# Reading a minibinder's interface with Exosporium protein C

An arginine stands out among the largely nonpolar residues where an 85-residue minibinder is modelled against Exosporium protein C from Paenibacillus. The target sequence may be one domain of that protein.

Target: MAKTVLDYNAAVITPITNGISLPVPISPAGLGIATASVFIDPTIPGAVNNRVELKASIGLRFVGAGNIRTLVRIWRAGKEIYYGLQTNLFDDNIIINVEMVDVAPLGVQNYQLIIENQTPATTAFVSGPLVFSATAYSG

Starting binder: SNPQFKLVPPGIDEDGEPPLMSSAEFREYVEQLLANAAAAKPSDRREILDGIEQIIDIYEQQNPDPDLALLAELRRRVREARAAQ

Here is the predicted structure of the unmutated complex.
Amino acid sequence: MAKTVLDYNAAVITPITNGISLPVPISPAGLGIATASVFIDPTIPGAVNNRVELKASIGLRFVGAGNIRTLVRIWRAGKEIYYGLQTNLFDDNIIINVEMVDVAPLGVQNYQLIIENQTPATTAFVSGPLVFSATAYSG
Amino acid sequence: SNPQFKLVPPGIDEDGEPPLMSSAEFREYVEQLLANAAAAKPSDRREILDGIEQIIDIYEQQNPDPDLALLAELRRRVREARAAQ
């Protein structure tokens, strides 16, 4: 049996490098950079056994010296469902790609993408591309 | 729902939605950026200062009761930092 798409939503804040330039707070403060929502319709067969595929492209730019540590988090209703730490050498631009799969409660589910800078002497910017999507499948 | 930028405070790991950064926390964030700008080479300094202006605008927009005196002070410090070099 083919799985059924329950819902899909995406945010394309900017599709290009340097389309935005927002500094990233130092951990444990952060910047919510995108949201995506899906409706897990309880009337659809297989919705209780859903899978929500989350994808993000997060373009960053750094100024400063040394190794840089960047934290990516995804929250669903106060639950941290993704915690990803990226360490990189100083570079003009990088793109962090996030792929993960959640099993969500029924009803409307909201996902918040958050980024934090763990290198106080370095300034990180969300520069683009910045894209975040959620696709919900039935079981 | 539309994408939104939200400045979130330190230490929010509990169940529930992250709240908005307080005025005190926002001041500390901007002060760290100003210190980084002061230590940076001219091209990097300009980029950091541009970023500060943007986050002040975002914080003011998302805050239902912003401390306007604080935001005016922080904007003045950005202008002074630009003029210094």

Every structure and outcome here comes from computation, with nothing measured. The binder lays a short strand beside target G30 and G32 and sets two helices around target P23. Each trial alters the incumbent, the best design so far. Changed residues always belong to the binder, and the residues they contact belong to the target.

## Trial 1: D44E and I58K

In helix 2, D44 rests on V63 and I58 on L22. Is this variant predicted to bind worse than the incumbent?

Prediction: Yes, worse. Both contacts persist, so they don't explain the drop, though a charged lysine may suit L22 poorly.

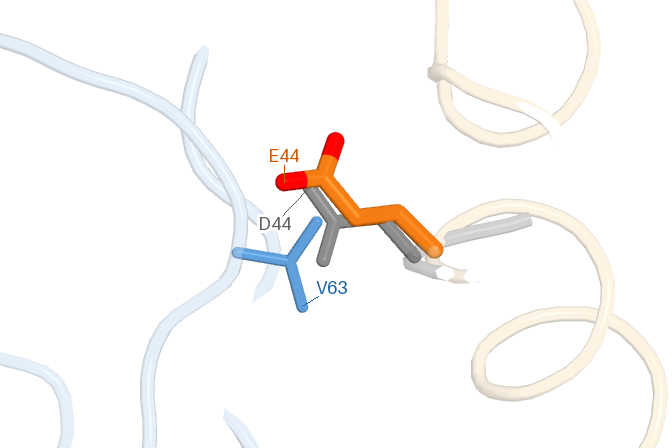
D44E beside target V63, with the old side chain gray, the new one orange and target residues blue. Throughout, dashed lines are the polar contacts of just the one model drawn; the text goes by what most predictions agree on, which may be fewer bonds.

## Trial 2: K6E and Y29F

K6, in the strand, pairs its backbone with G32. Y29, in helix 1, hydrogen-bonds to the P23 backbone and lies against V24 and P25. Does the modelled binder now bind more or less avidly?

Prediction: Far more avidly, it seems, and both changes carry forward. E6 keeps the pairing and adds a hydrogen bond to Q112. F29 lies against P23, V24 and P25, a nonpolar stretch that plausibly suits a ring without a hydroxyl. Binder D44 also gains a salt bridge to R61. Neither change can take sole credit.

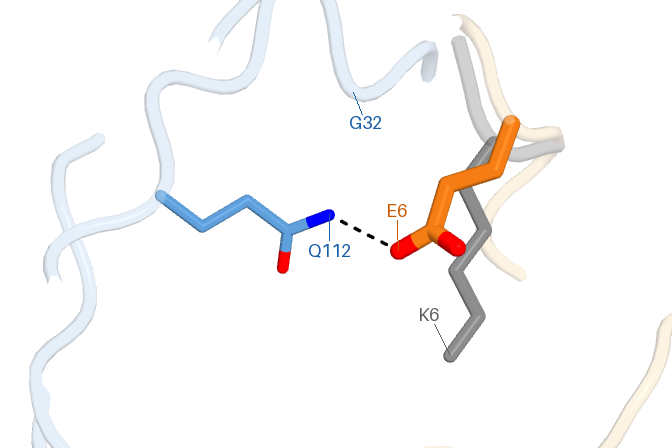
K6E with target G32 and Q112.

## Trial 3: F5L and N36E

F5, just before the strand, nestles among I13, I20, L22, I33 and L130. N36, in helix 1, hydrogen-bonds to T123. Is predicted binding better, or not?

Prediction: Not. It's far worse. The binder adopts a different pose, with L5 only grazing K79 and E36 making no lasting contact. Either change may have removed an anchor.

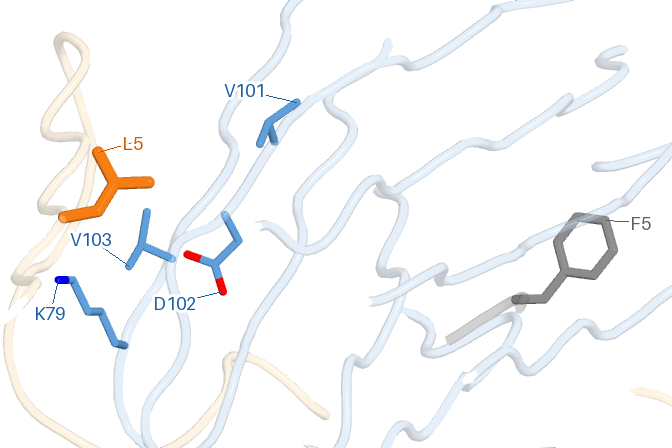
F5L with target K79, V101, D102 and V103, the old binder laid onto the new pose.

## Trial 4: P3L and I55V

P3, near the N-terminus, has no stable partner, while I55 in helix 2 touches P23. Your budget covers only variants predicted to improve binding. Does this one qualify?

Prediction: It doesn't; binding is about flat. L3 finds no partner either, and V55 still reaches P23, which apparently accepts the smaller branched side chain.

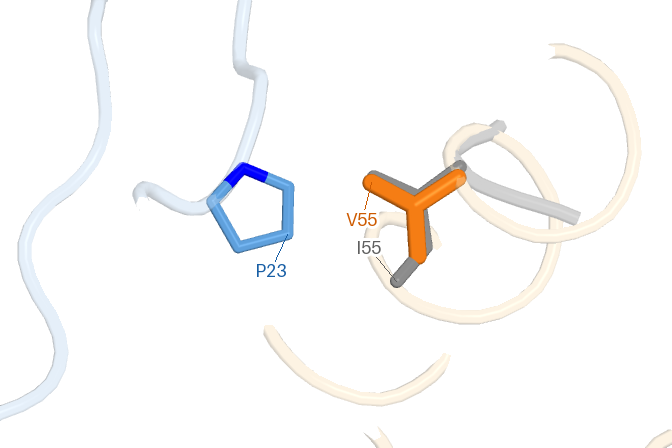
I55V against target P23.

## Trial 5: P10M and Q54W

P10, in the loop after the strand, sits on P28 and A29. Q54, in helix 2, hydrogen-bonds to the S21 backbone and touches L22. Do these changes reduce predicted affinity?

Prediction: Yes, they reduce it. M10 keeps the same partners, and W54 spreads over I20, S21 and L22 without the hydrogen bond. The added bulk may not repay that loss, or the loop may miss proline's stiffness.

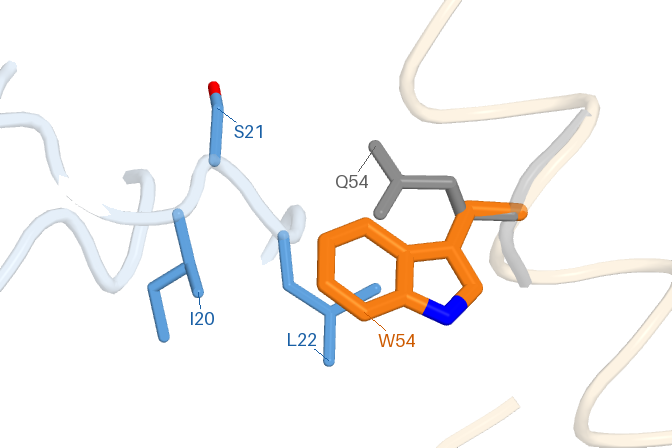
Q54W with target I20, S21 and L22.

## Trial 6: N36S and D44K

N36 hydrogen-bonds to T123, while D44 forms a salt bridge with R61 and touches V63. Is the variant expected to bind worse than the incumbent?

Prediction: Yes, far worse. The pose changes, and neither new residue holds on to the target. Serine may be too short to reach T123, and lysine may be repelled by R61.

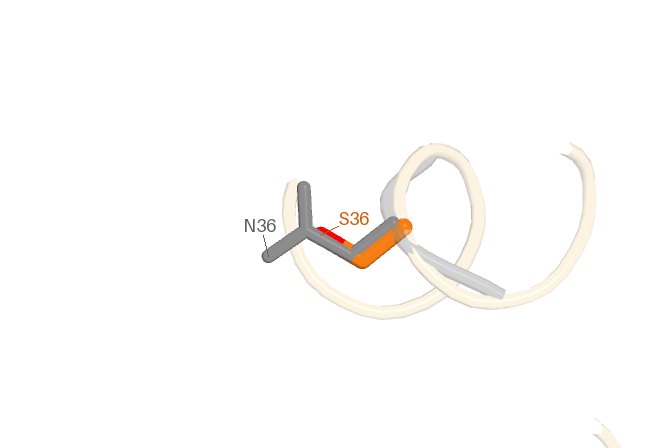
N36S with the old binder laid onto the new pose and no target residue near enough to draw.

## Trial 7: I12G and F29Y

Loop residue I12 brushes R73, W75 and G78, and F29 covers P23, V24 and P25. Is modelled binding more or less avid afterward?

Prediction: Less avid, it seems. G12 loses touch, and Y29 again hydrogen-bonds to the P23 backbone instead of stacking on that residue. This fits a preference for phenylalanine, although glycine could also loosen the loop.

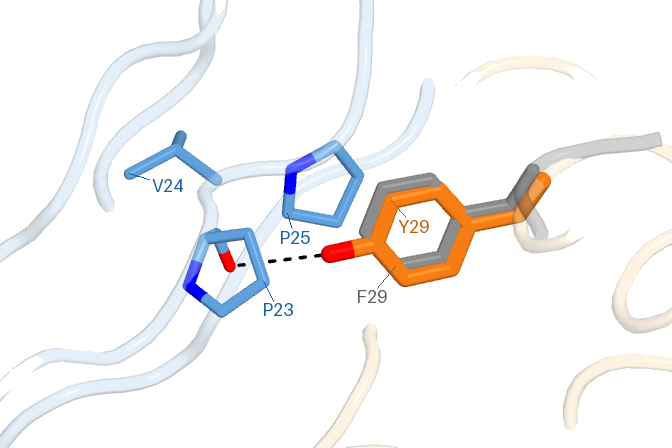
F29Y over target P23, V24 and P25.

## Trial 8: E6R and P9M

E6 pairs with the G32 backbone and hydrogen-bonds to Q112. P9, just past the strand, skims P28 and A29. Is computed binding better, or not?

Prediction: Better, yes, and this becomes the incumbent. R6 keeps the pairing but drops the Q112 bond, and M9 settles on A29. Binder L7, V8 and I12 gain contacts with L31, I114 and G78, respectively, while P10 leaves A29. Closer nonpolar packing around the strand may explain the pair's gain.

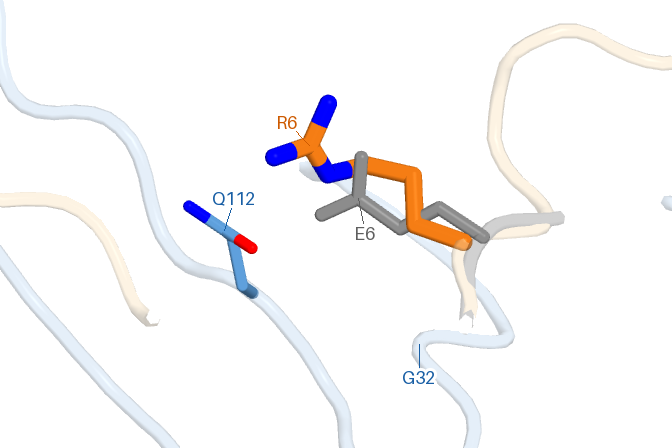
E6R with target G32 and Q112.

## Trial 9: Q4P and Y59F

Q4, in the N-terminal loop, grazes G32, and Y59 in helix 2 makes no steady contact. If you can afford only predicted improvements, does this variant qualify?

Prediction: It doesn't; binding is roughly level. Neither new residue engages the target, so both positions seem peripheral.

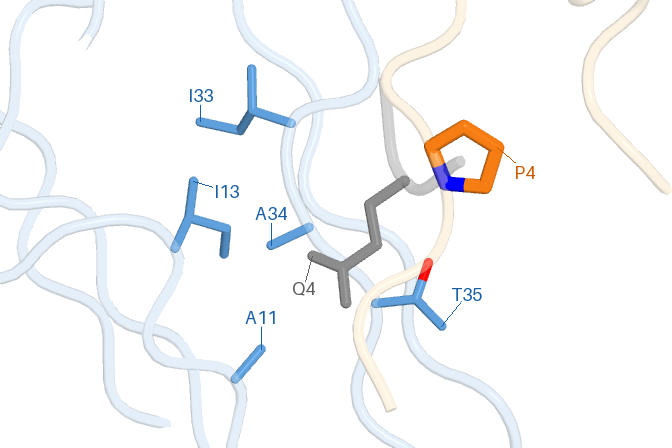
Q4P near target A11, I13, I33, A34 and T35.

## Trial 10: L7A and I48R

Strand residue L7 leans on L31, and I48 in helix 2 presses on T123 and F125. Does the pair lower predicted affinity?

Prediction: Yes, sharply. A7 scarcely reaches G30 and L31. R48 keeps its partners and adds a hydrogen bond to T123, but binder F29, N36 and D44 each give up contact. The strand probably misses leucine's bulk, and a long charged chain may disturb the seating of the helices.

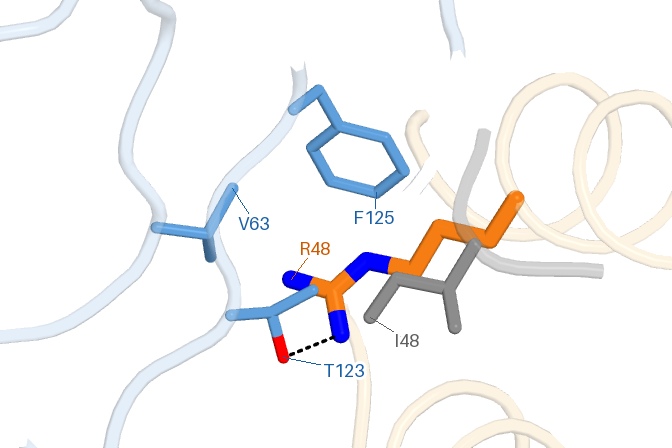
I48R with target V63, T123 and F125.

## Trial 11: R6Q and M21I

R6 pairs with the G32 backbone, and loop residue M21 touches P25. Is the variant predicted to bind worse than the incumbent?

Prediction: No, they're comparable, and the incumbent stays. Q6 keeps the pairing and restores the Q112 bond, while I21 only brushes A29. The backbone at position 6 seems to matter more than the side chain.

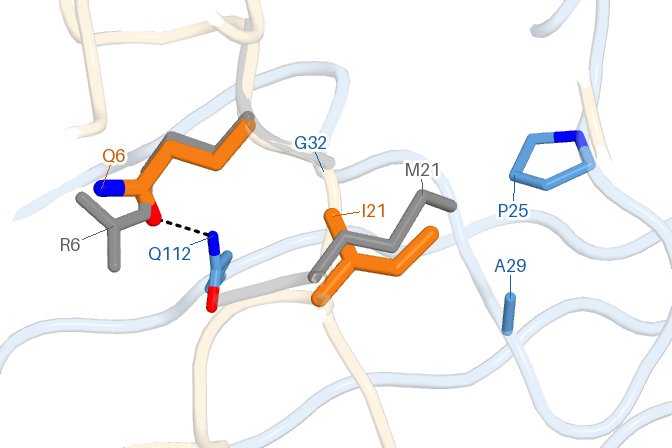
R6Q and M21I with target P25, A29, G32 and Q112.

## Trial 12: F5L and E47Y

F5 fills its nonpolar patch. E47, in helix 2, forms a salt bridge with R61, hydrogen-bonds to S21 and touches F125. Does the modelled binder bind more or less avidly?

Prediction: Less avidly, it seems. L5 reaches only L22 and I33. Y47 keeps glutamate's partners but cannot form a salt bridge, and binder D44 loses its own to R61. Both thinner packing and lost charge pairing could contribute.

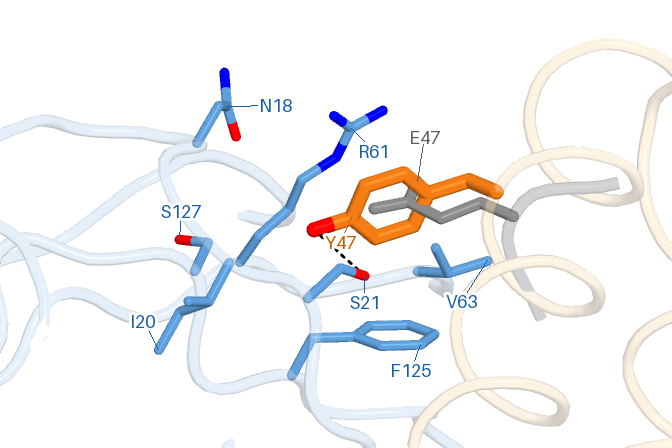
E47Y among target N18, I20, S21, R61, V63, F125 and S127.

## Trial 13: Q4P and E17G

These loop residues make glancing contacts, Q4 with G32 and E17 with Q112. Is predicted binding better, or not?

Prediction: Not better; essentially unchanged. P4 still grazes G32, and G17 falls out of contact. Such light touches probably contribute little.

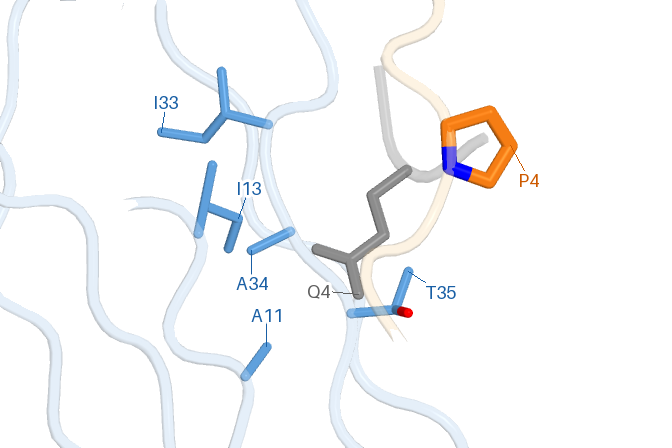
Q4P alongside target A11, I13, I33, A34 and T35.

## Trial 14: P18A and F29L

Loop residue P18 lies against W75, and F29 spans P23, V24 and P25. With funds only for predicted gains, does this variant qualify?

Prediction: It doesn't; binding falls steeply. A18 leaves W75 and barely reaches Q112 and I114, L29 retains only P25, and binder D44 loses its salt bridge. Proline stacks well against aromatic rings, and each change removes such a pairing, a plausible cause.

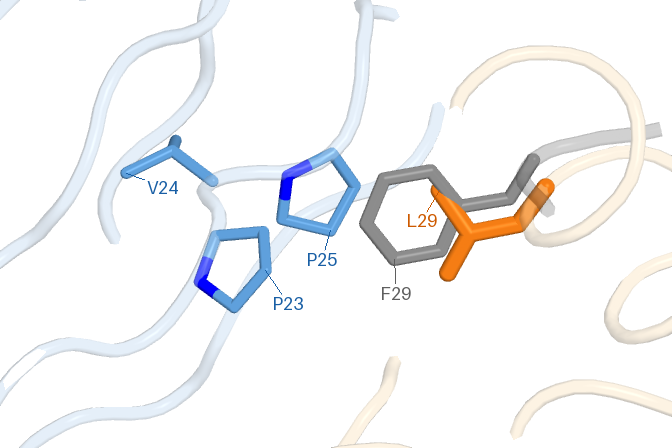
F29L over target P23, V24 and P25.

## Trial 15: E47K and I48K

E47 engages S21, R61 and F125, and its neighbor I48 rests on T123 and F125. Do these lysines reduce computed affinity?

Prediction: Yes, greatly. K47 merely brushes N18 and S21, although K48 keeps its partners. Both salt bridges to R61 vanish, as do hydrogen bonds from binder N36 and Q54 to the target backbone. Positive charge near R61 is the likely problem.

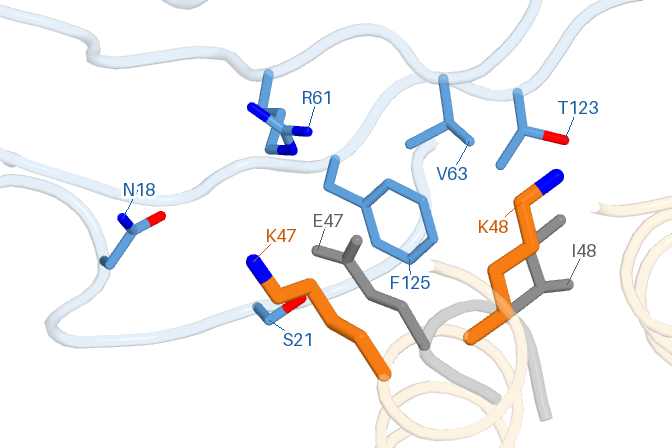
E47K and I48K with target N18, S21, R61, V63, T123 and F125.

## Trial 16: I12M and D44I

I12 lies on W75 and G78, while D44 pairs with R61 and touches V63. Is the variant expected to bind worse than the incumbent?

Prediction: No, they're comparable. M12 keeps the same partners, and I44 stays on V63 without the salt bridge. That bridge appears dispensable, perhaps because nonpolar contact compensates.

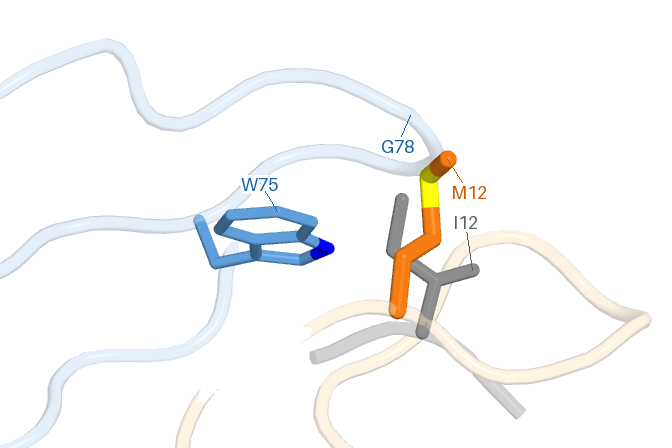
I12M with target W75 and G78.

## Trial 17: I12P and Q54R

I12 touches W75 and G78, and Q54 bonds to the S21 backbone beside L22. Is modelled binding more or less avid?

Prediction: Apparently neither; it looks unchanged. P12 retains W75. Unlike tryptophan, R54 preserves the hydrogen bond to S21, which may be why it is tolerated.

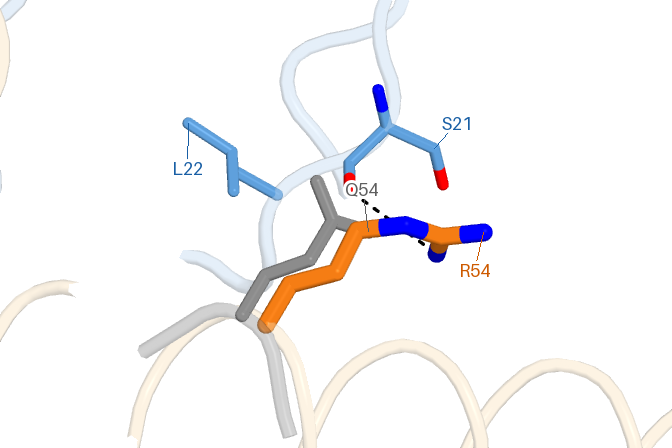
Q54R with target S21 and L22.

## Trial 18: G11E and I48F

Loop residue G11 skims W75, and I48 sits on T123 and F125. Is predicted binding better, or not?

Prediction: Not. It's much worse. E11 has no steady partner, and F48 reaches P23 as well as T123 and F125. The pose shifts, breaking the strand's backbone bonds to G30 and G32. The larger ring may lever the binder aside, or the loop may need glycine's flexibility.

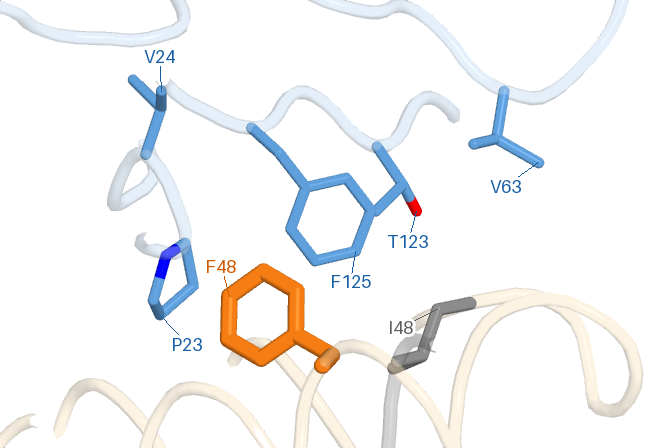
I48F with target P23, V24, V63, T123 and F125.

## What this target wants

The best design is the incumbent from trial 8, which carries K6R, P9M and Y29F. Its modelled interface is confident, and it is predicted to bind far better than the start.

Final binder: SNPQFRLVMPGIDEDGEPPLMSSAEFREFVEQLLANAAAAKPSDRREILDGIEQIIDIYEQQNPDPDLALLAELRRRVREARAAQ

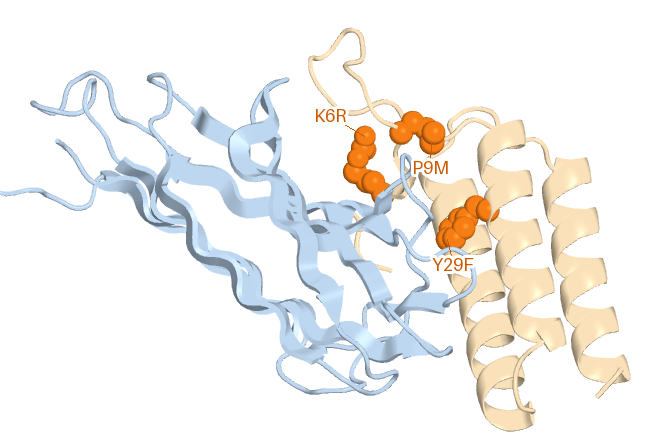
The final complex, with the target pale blue, the binder pale orange and side chains that differ from the start as orange spheres.

Because changes come in pairs, preferences at single positions remain inferences. The predictions favor a binder strand paired with target G30 and G32, supported by F5 in the patch around target L22 and I33, by L7 on target L31, and by a nonpolar M9 on target A29. Binder position 6 accepts varied polar side chains, and binder P18 appears to suit target W75.

On the helices, the predictions favor F29 across target P23 to P25, N36 bonding to target T123, an acidic E47 facing target R61, and a compact, nonpolar I48 on target F125. Position 54 seems to want a hydrogen-bond donor that reaches the target S21 backbone, and position 58 a nonpolar side chain for target L22. Binder positions 3, 4, 17 and 59 look permissive.

The predictions argue against shrinking binder residues 5, 7 or 29, adding positive charge near target R61, and putting a charged or aromatic side chain at binder position 48.